# Side-chain swaps in a nanobody against CoA pyrophosphatase

Our target is CoA pyrophosphatase from an Oceanospirillaceae bacterium.

Target sequence: MHDFIAQKFVQYQPRSVNAELQTPAAVLVAITDDMANPEVILTRRAEHLPTHKGQIAFPGGKAEPEDVDLVATALREAFEEVALKPELVKVVGSMGQVLSRQGFVVTPIVGVVPASVVSQLKPNLGELDRIFTVPIHFLTDSKPVMDLLPLAAGVKQVPSFYYDEYRIWGMTAFILAELVNLAFDGRIDLYKDSGPV

Starting nanobody, numbered sequentially and not by an antibody scheme: QLQLQESGPGLVKPSETLSLTCTVSGGLVTAPGVELSWIRQPPGKGLEWIGHIDYNGSTAYNPSLKNRVTISVDTSKNQFSLKLSSVTAADTAVYYCAREYYWDDPGYSRGQGTLVTVSS

Here is the predicted structure of the unmutated complex.
Amino acid sequence: MHDFIAQKFVQYQPRSVNAELQTPAAVLVAITDDMANPEVILTRRAEHLPTHKGQIAFPGGKAEPEDVDLVATALREAFEEVALKPELVKVVGSMGQVLSRQGFVVTPIVGVVPASVVSQLKPNLGELDRIFTVPIHFLTDSKPVMDLLPLAAGVKQVPSFYYDEYRIWGMTAFILAELVNLAFDGRIDLYKDSGPV
Amino acid sequence: QLQLQESGPGLVKPSETLSLTCTVSGGLVTAPGVELSWIRQPPGKGLEWIGHIDYNGSTAYNPSLKNRVTISVDTSKNQFSLKLSSVTAADTAVYYCAREYYWDDPGYSRGQGTLVTVSS
């Protein structure tokens, strides 16, 4: 799995976001080492939290001063949130940067983990109520559903993936679509039918 | 933190093109999940949406303004722009630029506005 994905990154030029005034952040895009049925690890925020309740996200967070790079940020946050040991992650590289609501520049760090590790993960119950995986083939085979989103400037149609009870949209869906298009022969045009109603 | 400032001529002659620029500071002009808009308020009237542009360059414009509107982004200058062609006195308004992040709890920022008068 690692070498398969790494080959797709050879000519890849990730989007760079120039934000000198913004705090850097990283998320871990952890993919199971199973060539027949690769899966990506995701989390659900706890419903009792005041913000982002029930939101689906990758493990991740802000860079801290002790982090030597954004790979270290992604691995530290994944260990804190889902108990994924850093030494079990074979890092491939980074994907295009995205912006959080708070203005953090988020770098997705792609890594490969043993498939057996998924059953050993433990959610930090102060932040998360679920750890789950999504099969890559689900993302490549699915068509996003258009949901209505009220904005200050009017109602917008935005794409969502619905996997089991999980609504995957926004930043997480964007990163997943870029991942499968880059590394898994996906042809997801996530925002093709997005726009004002 | 994030601030938007409109700039451009305050007086435009009828039949000419109104051209405004919005400069963004304290953050990026655009990124995935960001929508950029132009809005105006004619004297004594409500707000009127002009159009918007998404990070990938997709635009939508108010049908009442027909094909007179062009919105564009210059990421190298951290700016986005409005061009409104063939102006008349009806286009006299306070013009606002706006930026909305919509992938999470929506974050909205709007400029202070700039008065543009269309007059001979």

Nothing here comes from a binding experiment: every structure and every outcome is a prediction.

## 1. G26A

We begin in the binder's CDR1, adding a methyl group to G26, whose backbone hydrogen-bonds to target Q22. The variant comes out about level in the prediction, so the starting design remains our parent, the design to beat.

A26 has no lasting contact, while binder Y55 picks up target R15 and binder D104 picks up target R101. Either the lost bond matters little or these gains offset it.

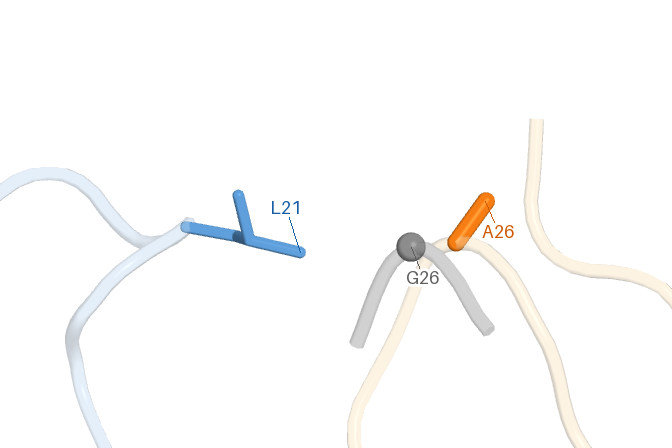
G26A near target L21, with the old side chain in gray, the new one in orange and the target in blue. Each close-up shows one of several predicted models, with close polar atoms joined by dashes; some don't hold up in repeat predictions, and the text doesn't count them.

## 2. W103F

Now to CDR3, where W103 lies against target V98, G170, M171 and F174 and hydrogen-bonds to target Y191. We swap it for phenylalanine. Predicted binding hardly changes, and the parent stays.

F103 gives up V98 and the hydrogen bond but touches the other four, and binder P106 gains target L149. A smaller aromatic ring seems sufficient for this largely nonpolar patch.

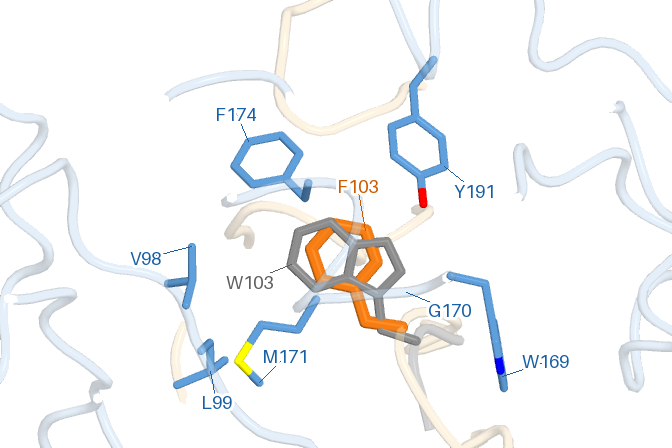
W103F among target V98, G170, M171, F174 and Y191.

## 3. L28N and Y101R

Here are two swaps together. In CDR1, L28, which touches target V17 and A19, becomes asparagine. In CDR3, Y101, which lies along target L99, S100 and R101 and hydrogen-bonds to the L99 backbone, becomes arginine.

This variant is expected to be a far weaker binder and cannot be placed reliably on the target. Lost nonpolar packing or a new positive charge beside target R101 could be responsible, but we cannot separate the two.

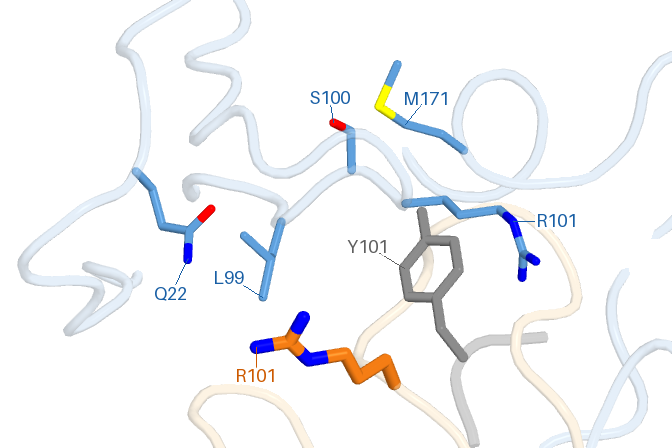
Y101R beside target L99, S100 and R101.

## 4. G107I

G107, in the binder's CDR3, only grazes target R101. With isoleucine in its place, the variant comes out ahead in the prediction and becomes the parent.

I107 rests against R101. Binder D104 now touches that arginine too, and binder Y101 hydrogen-bonds to its backbone. Arginine has a hydrocarbon stretch below its charged tip, so a nonpolar neighbor can suit it, and the added packing may help settle the loop.

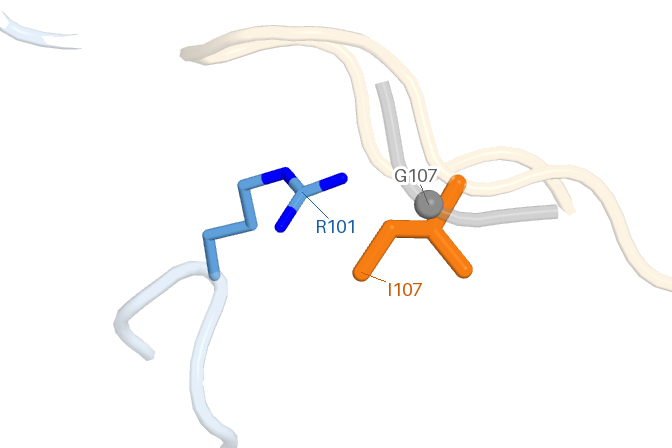
G107I next to target R101.

## 5. R99F and D104F

Carrying I107 forward, we turn two charged CDR3 residues into phenylalanines. R99 merely brushes target L99, whereas D104 hydrogen-bonds to target H52 and Q55 and touches target R101.

The pair falls far behind in the prediction, with no dependable binding arrangement. Phenylalanine cannot reproduce the aspartate's side-chain hydrogen bonds, which is one plausible cost, though either swap could do the damage.

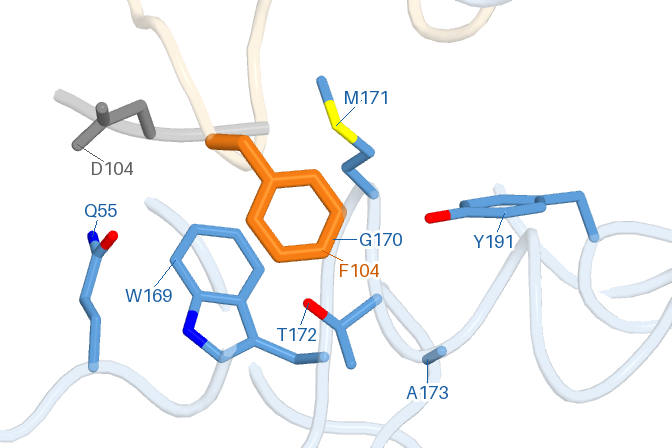
D104F, laid onto the parent's pose, near target Q55, W169, M171 and Y191.

## 6. P32D and E35L

Back in CDR1, P32 sits against target R15 and F174, and E35 forms a salt bridge with target K156. We make them aspartate and leucine, respectively. The result is expected to be a much weaker binder, and its position on the target is uncertain.

Both swaps are suspect: one puts a charge beside an aromatic ring, and the other removes a charge that has a partner.

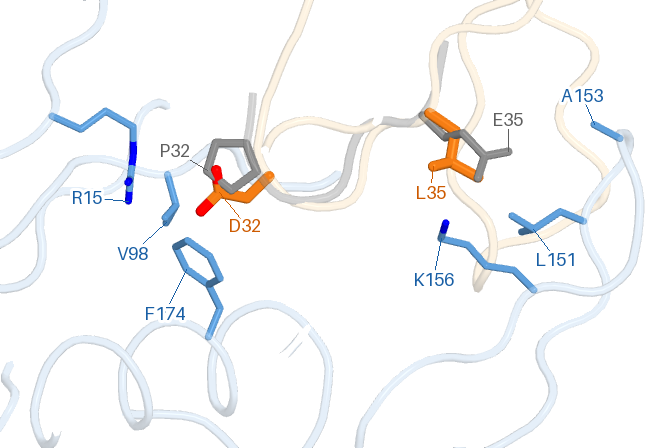
P32D and E35L on the parent's pose, with target R15, K156 and F174.

## 7. Y101W

Binder Y101 runs along target L99, S100 and R101, hydrogen-bonding to the backbones of L99 and R101. What does tryptophan do here? It comes out far behind in the prediction.

W101 touches the same residues but makes neither bond. Farther off, binder W49 loses target P196, and binder D54 loses its salt bridge to target K156. Aromatic packing alone appears insufficient, and tyrosine's shape and hydrogen bonding probably both count.

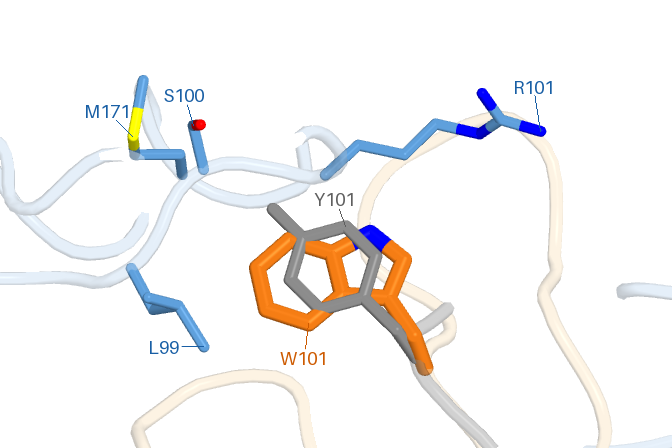
Y101W with target L99, S100, R101 and M171.

## 8. P106L

Next we swap P106, a CDR3 residue resting on target L151, for leucine. We get what is expected to be a far weaker binder.

The modelled complex is too uncertain to read contacts from. Leucine is nonpolar too, so the loss may concern shape: proline's compact ring restricts the backbone and could help hold CDR3 in place.

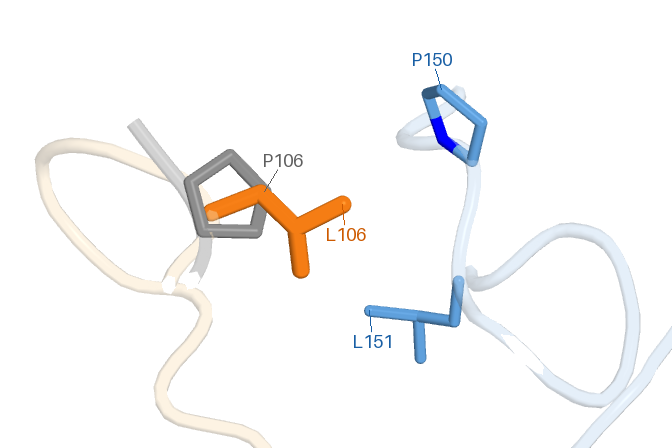
P106L beside target P150 and L151.

## 9. G27F

G27, in CDR1, makes only glancing contact with target Q22. Giving it a phenylalanine ring puts the variant far behind in the prediction, without a trustworthy placement.

So faint an original contact does not explain that. Perhaps the ring has no room, or the loop needs a backbone bend that glycine makes easily.

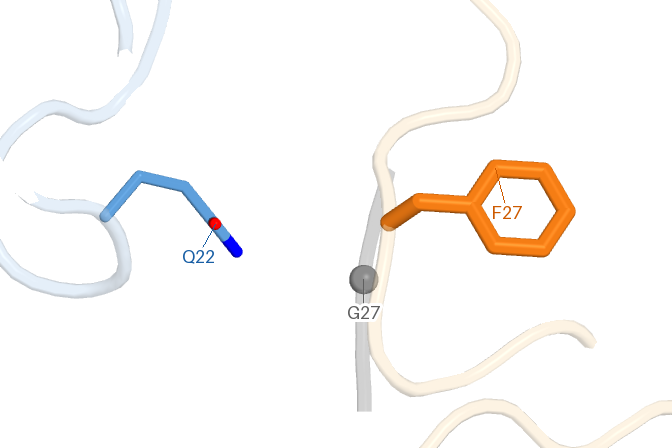
G27F overlaid on the parent's pose near target Q22.

## 10. R99M

Now we change binder R99 alone, to methionine. The arginine scarcely reaches target L99, and the swap keeps a long side chain while removing the charge. The variant is expected to be a much weaker binder, and no convincing complex emerges.

Target contacts offer little explanation. The arginine may instead support the nanobody's own loop structure.

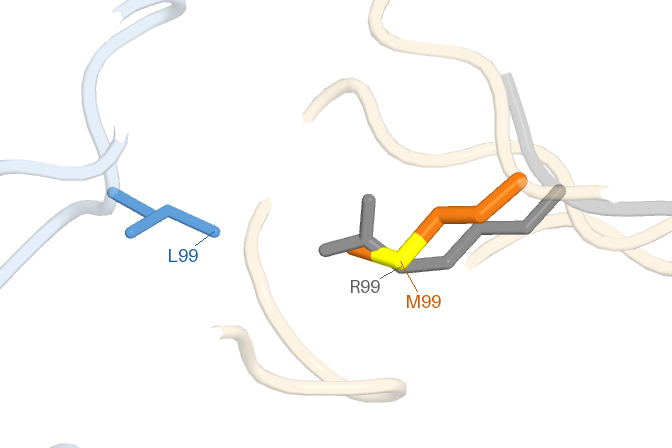
R99M near target L99.

## 11. R99K

Suppose that same binder arginine, at the fringe of target L99, becomes lysine and stays positive. This comes out behind in the prediction, though less severely than methionine.

K99 makes no persistent target contact. Taken together, the two swaps suggest that charge does part of the job, and that arginine's reach or hydrogen-bonding head does the rest.

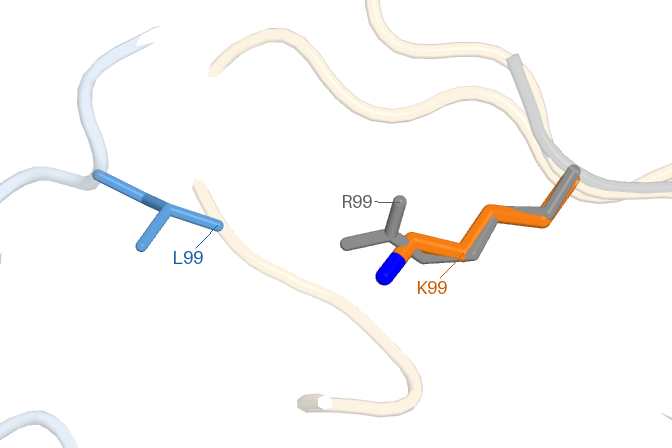
R99K alongside target L99.

## 12. G27D and Y102V

Binder G27, just brushing target Q22, becomes aspartate. Meanwhile Y102 in CDR3, which contacts target L149, L151, K156, V158 and Y191, becomes valine. The prediction places this variant far behind the parent.

D27 gains a hydrogen bond to Q22, and binder P106 reaches target L149, but V102 only skims its surroundings. Binder D54 loses its salt bridge to target K156, and binder E100 its bond to the target A152 backbone. Losing the broad tyrosine ring is a likely cost, although the swap at 27 may contribute.

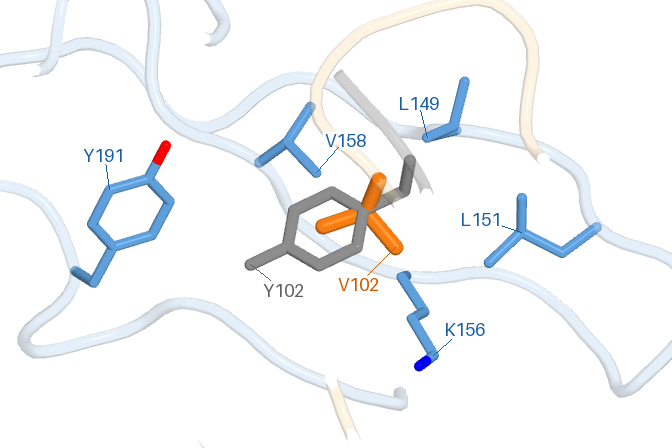
Y102V among target L149, L151, K156, V158 and Y191.

## 13. W103F

We return to phenylalanine at 103, now in a parent carrying I107. Here binder W103 touches target V98, G170, M171, F174 and Y191, hydrogen-bonding to the last. The variant is expected to be a stronger binder and takes over as parent.

F103 keeps that packing except for V98, and drops the bond to Y191. Target L149 trades its contact with binder Y102 for one with binder P106. The changes resemble those in variant 2, so the contacts do not explain the different outcome. The value of a swap can apparently depend on the rest of the loop.

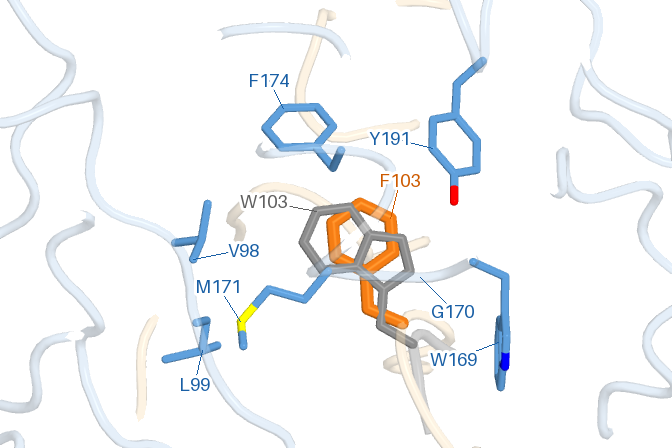
W103F with target V98, G170, M171, F174 and Y191.

## 14. F103A

Let us shrink that binder residue further, from a phenylalanine nestled against target G170, M171, F174 and Y191 to alanine. The variant drops far behind in the prediction and finds no reliable seat on the target.

A methyl group presumably cannot fill the space that either aromatic side chain occupies. We keep F103.

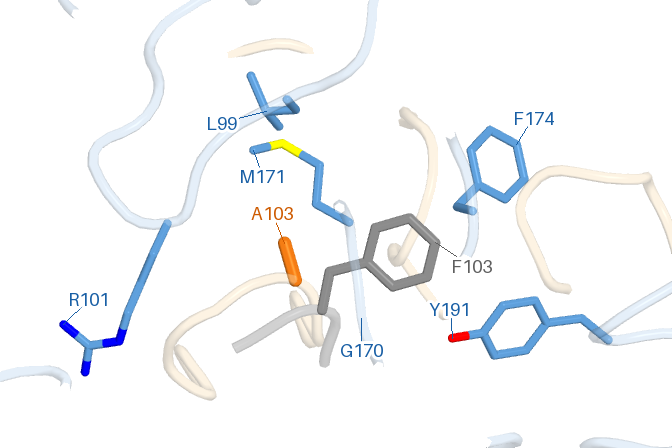
F103A set on the parent's pose, with target G170, M171, F174 and Y191.

## 15. H52K and A60Y

We move to the binder's CDR2. H52, which touches target P196, becomes lysine, and A60, which has no stable target contact in this parent, becomes tyrosine. Together they come out ahead in the prediction, and both go into the parent.

K52 lies against target A153 and hydrogen-bonds to its backbone, while Y60 covers target G195 and P196. Binder L28 also gains target L99, though binder Y101 loses its bond to the target R101 backbone. Lysine is a long hydrogen-bond donor and aromatic rings stack well on proline, so either swap, or both, may help.

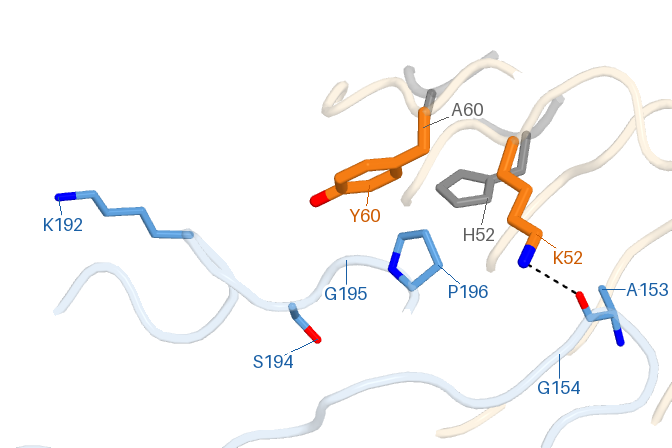
H52K and A60Y near target A153, G154, G195 and P196.

## 16. P106A

Binder P106 now contacts both target L149 and L151. With alanine there, the variant is expected to be a far weaker binder.

A106 keeps only L151. Binder Y101 regains its bond to target R101, but binder K52 leaves target A153 and sits near the like-charged target K156, which loses its salt bridge with binder D54. Since larger and smaller replacements both fare badly, proline's rigidity may help position the wider interface.

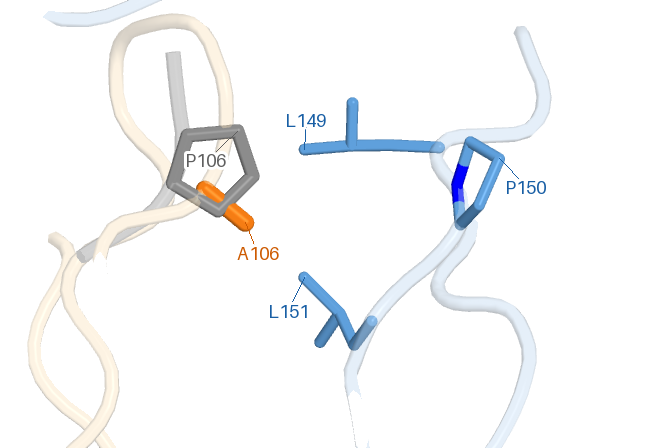
P106A beside target L149, P150 and L151.

## 17. Y101V

We try valine at binder Y101, which spans target L99, S100 and R101 and hydrogen-bonds to the L99 backbone. In the prediction it ends up far behind.

V101 manages only a faint contact with R101, and binder D104 loses its bond to target Q55. Valine seems too short and, like tryptophan, fails to reproduce tyrosine's hydrogen bonding.

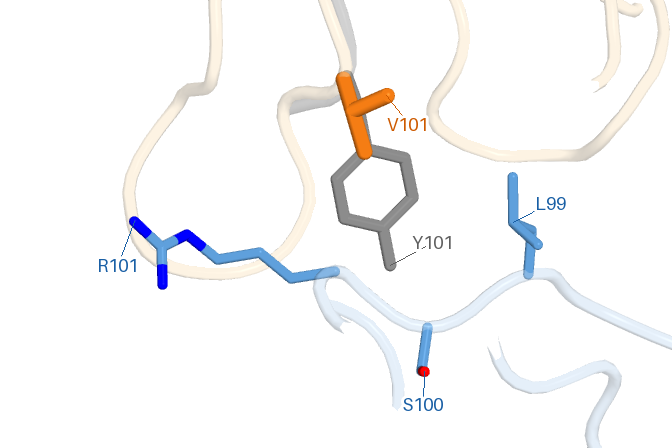
Y101V next to target L99, S100 and R101.

## 18. F103L

Binder F103 sits against target G170, M171, F174 and Y191, with a backbone-to-backbone hydrogen bond to M171. Leucine keeps the position nonpolar but removes the ring. This variant is expected to be a much weaker binder, so the parent stands.

L103 retains those contacts except G170. Elsewhere, binder Y55, Y60 and E100 lose their packing with target Y191, G195 and A152, respectively. Binder K52 gains a salt bridge to target D193, but like charges also meet: binder E35 with D193, and K52 with target K156. A flat ring may be what seats the whole binder.

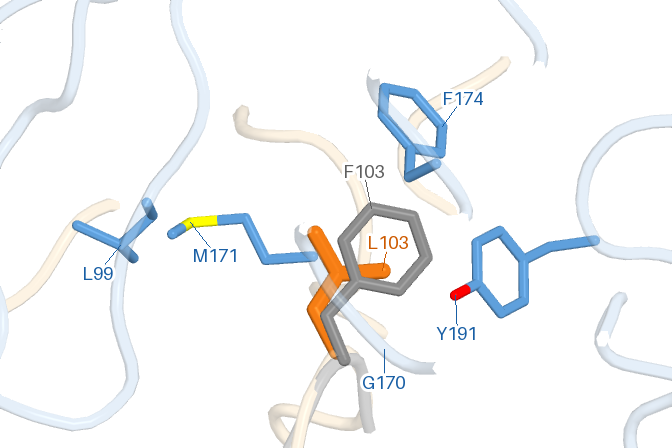
F103L among target G170, M171, F174 and Y191.

## The best design and what this target favors

The best design combines H52K, A60Y, W103F and G107I. It comes out far ahead of the start in the prediction, with a confidently modelled interface.

Its sequence: QLQLQESGPGLVKPSETLSLTCTVSGGLVTAPGVELSWIRQPPGKGLEWIGKIDYNGSTYYNPSLKNRVTISVDTSKNQFSLKLSSVTAADTAVYYCAREYYFDDPIYSRGQGTLVTVSS

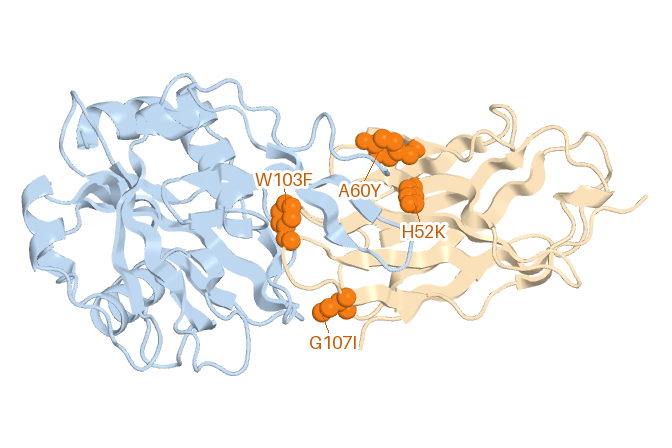
The whole final complex, with the target pale blue, the binder pale orange and the side chains that differ from the start as orange spheres.

So what should we take away? The predictions favor an interface carried by CDR3. They call for an aromatic ring at binder position 103, preferably phenylalanine once I107 is present, against the target's helical M171 and F174. They favor tyrosine at 101 for packing and hydrogen bonding, proline at 106 beside target L149 and L151, and isoleucine at 107 against target R101.

Other preferences rest on paired swaps and are less certain. The predictions favor binder K52 and Y60 together, reaching the target loops at A153 and P196. They also support keeping the binder's nonpolar L28 and P32, its broad Y102, its hydrogen-bonding D104, and its acidic E35, which joins binder D54 in pairing with target K156.

What they advise against is removing the ring at binder position 103, making 101 or 106 larger or smaller, adding bulk at G27, or replacing R99. Those last two hardly touch the target, so a residue with little contact is not necessarily free to change.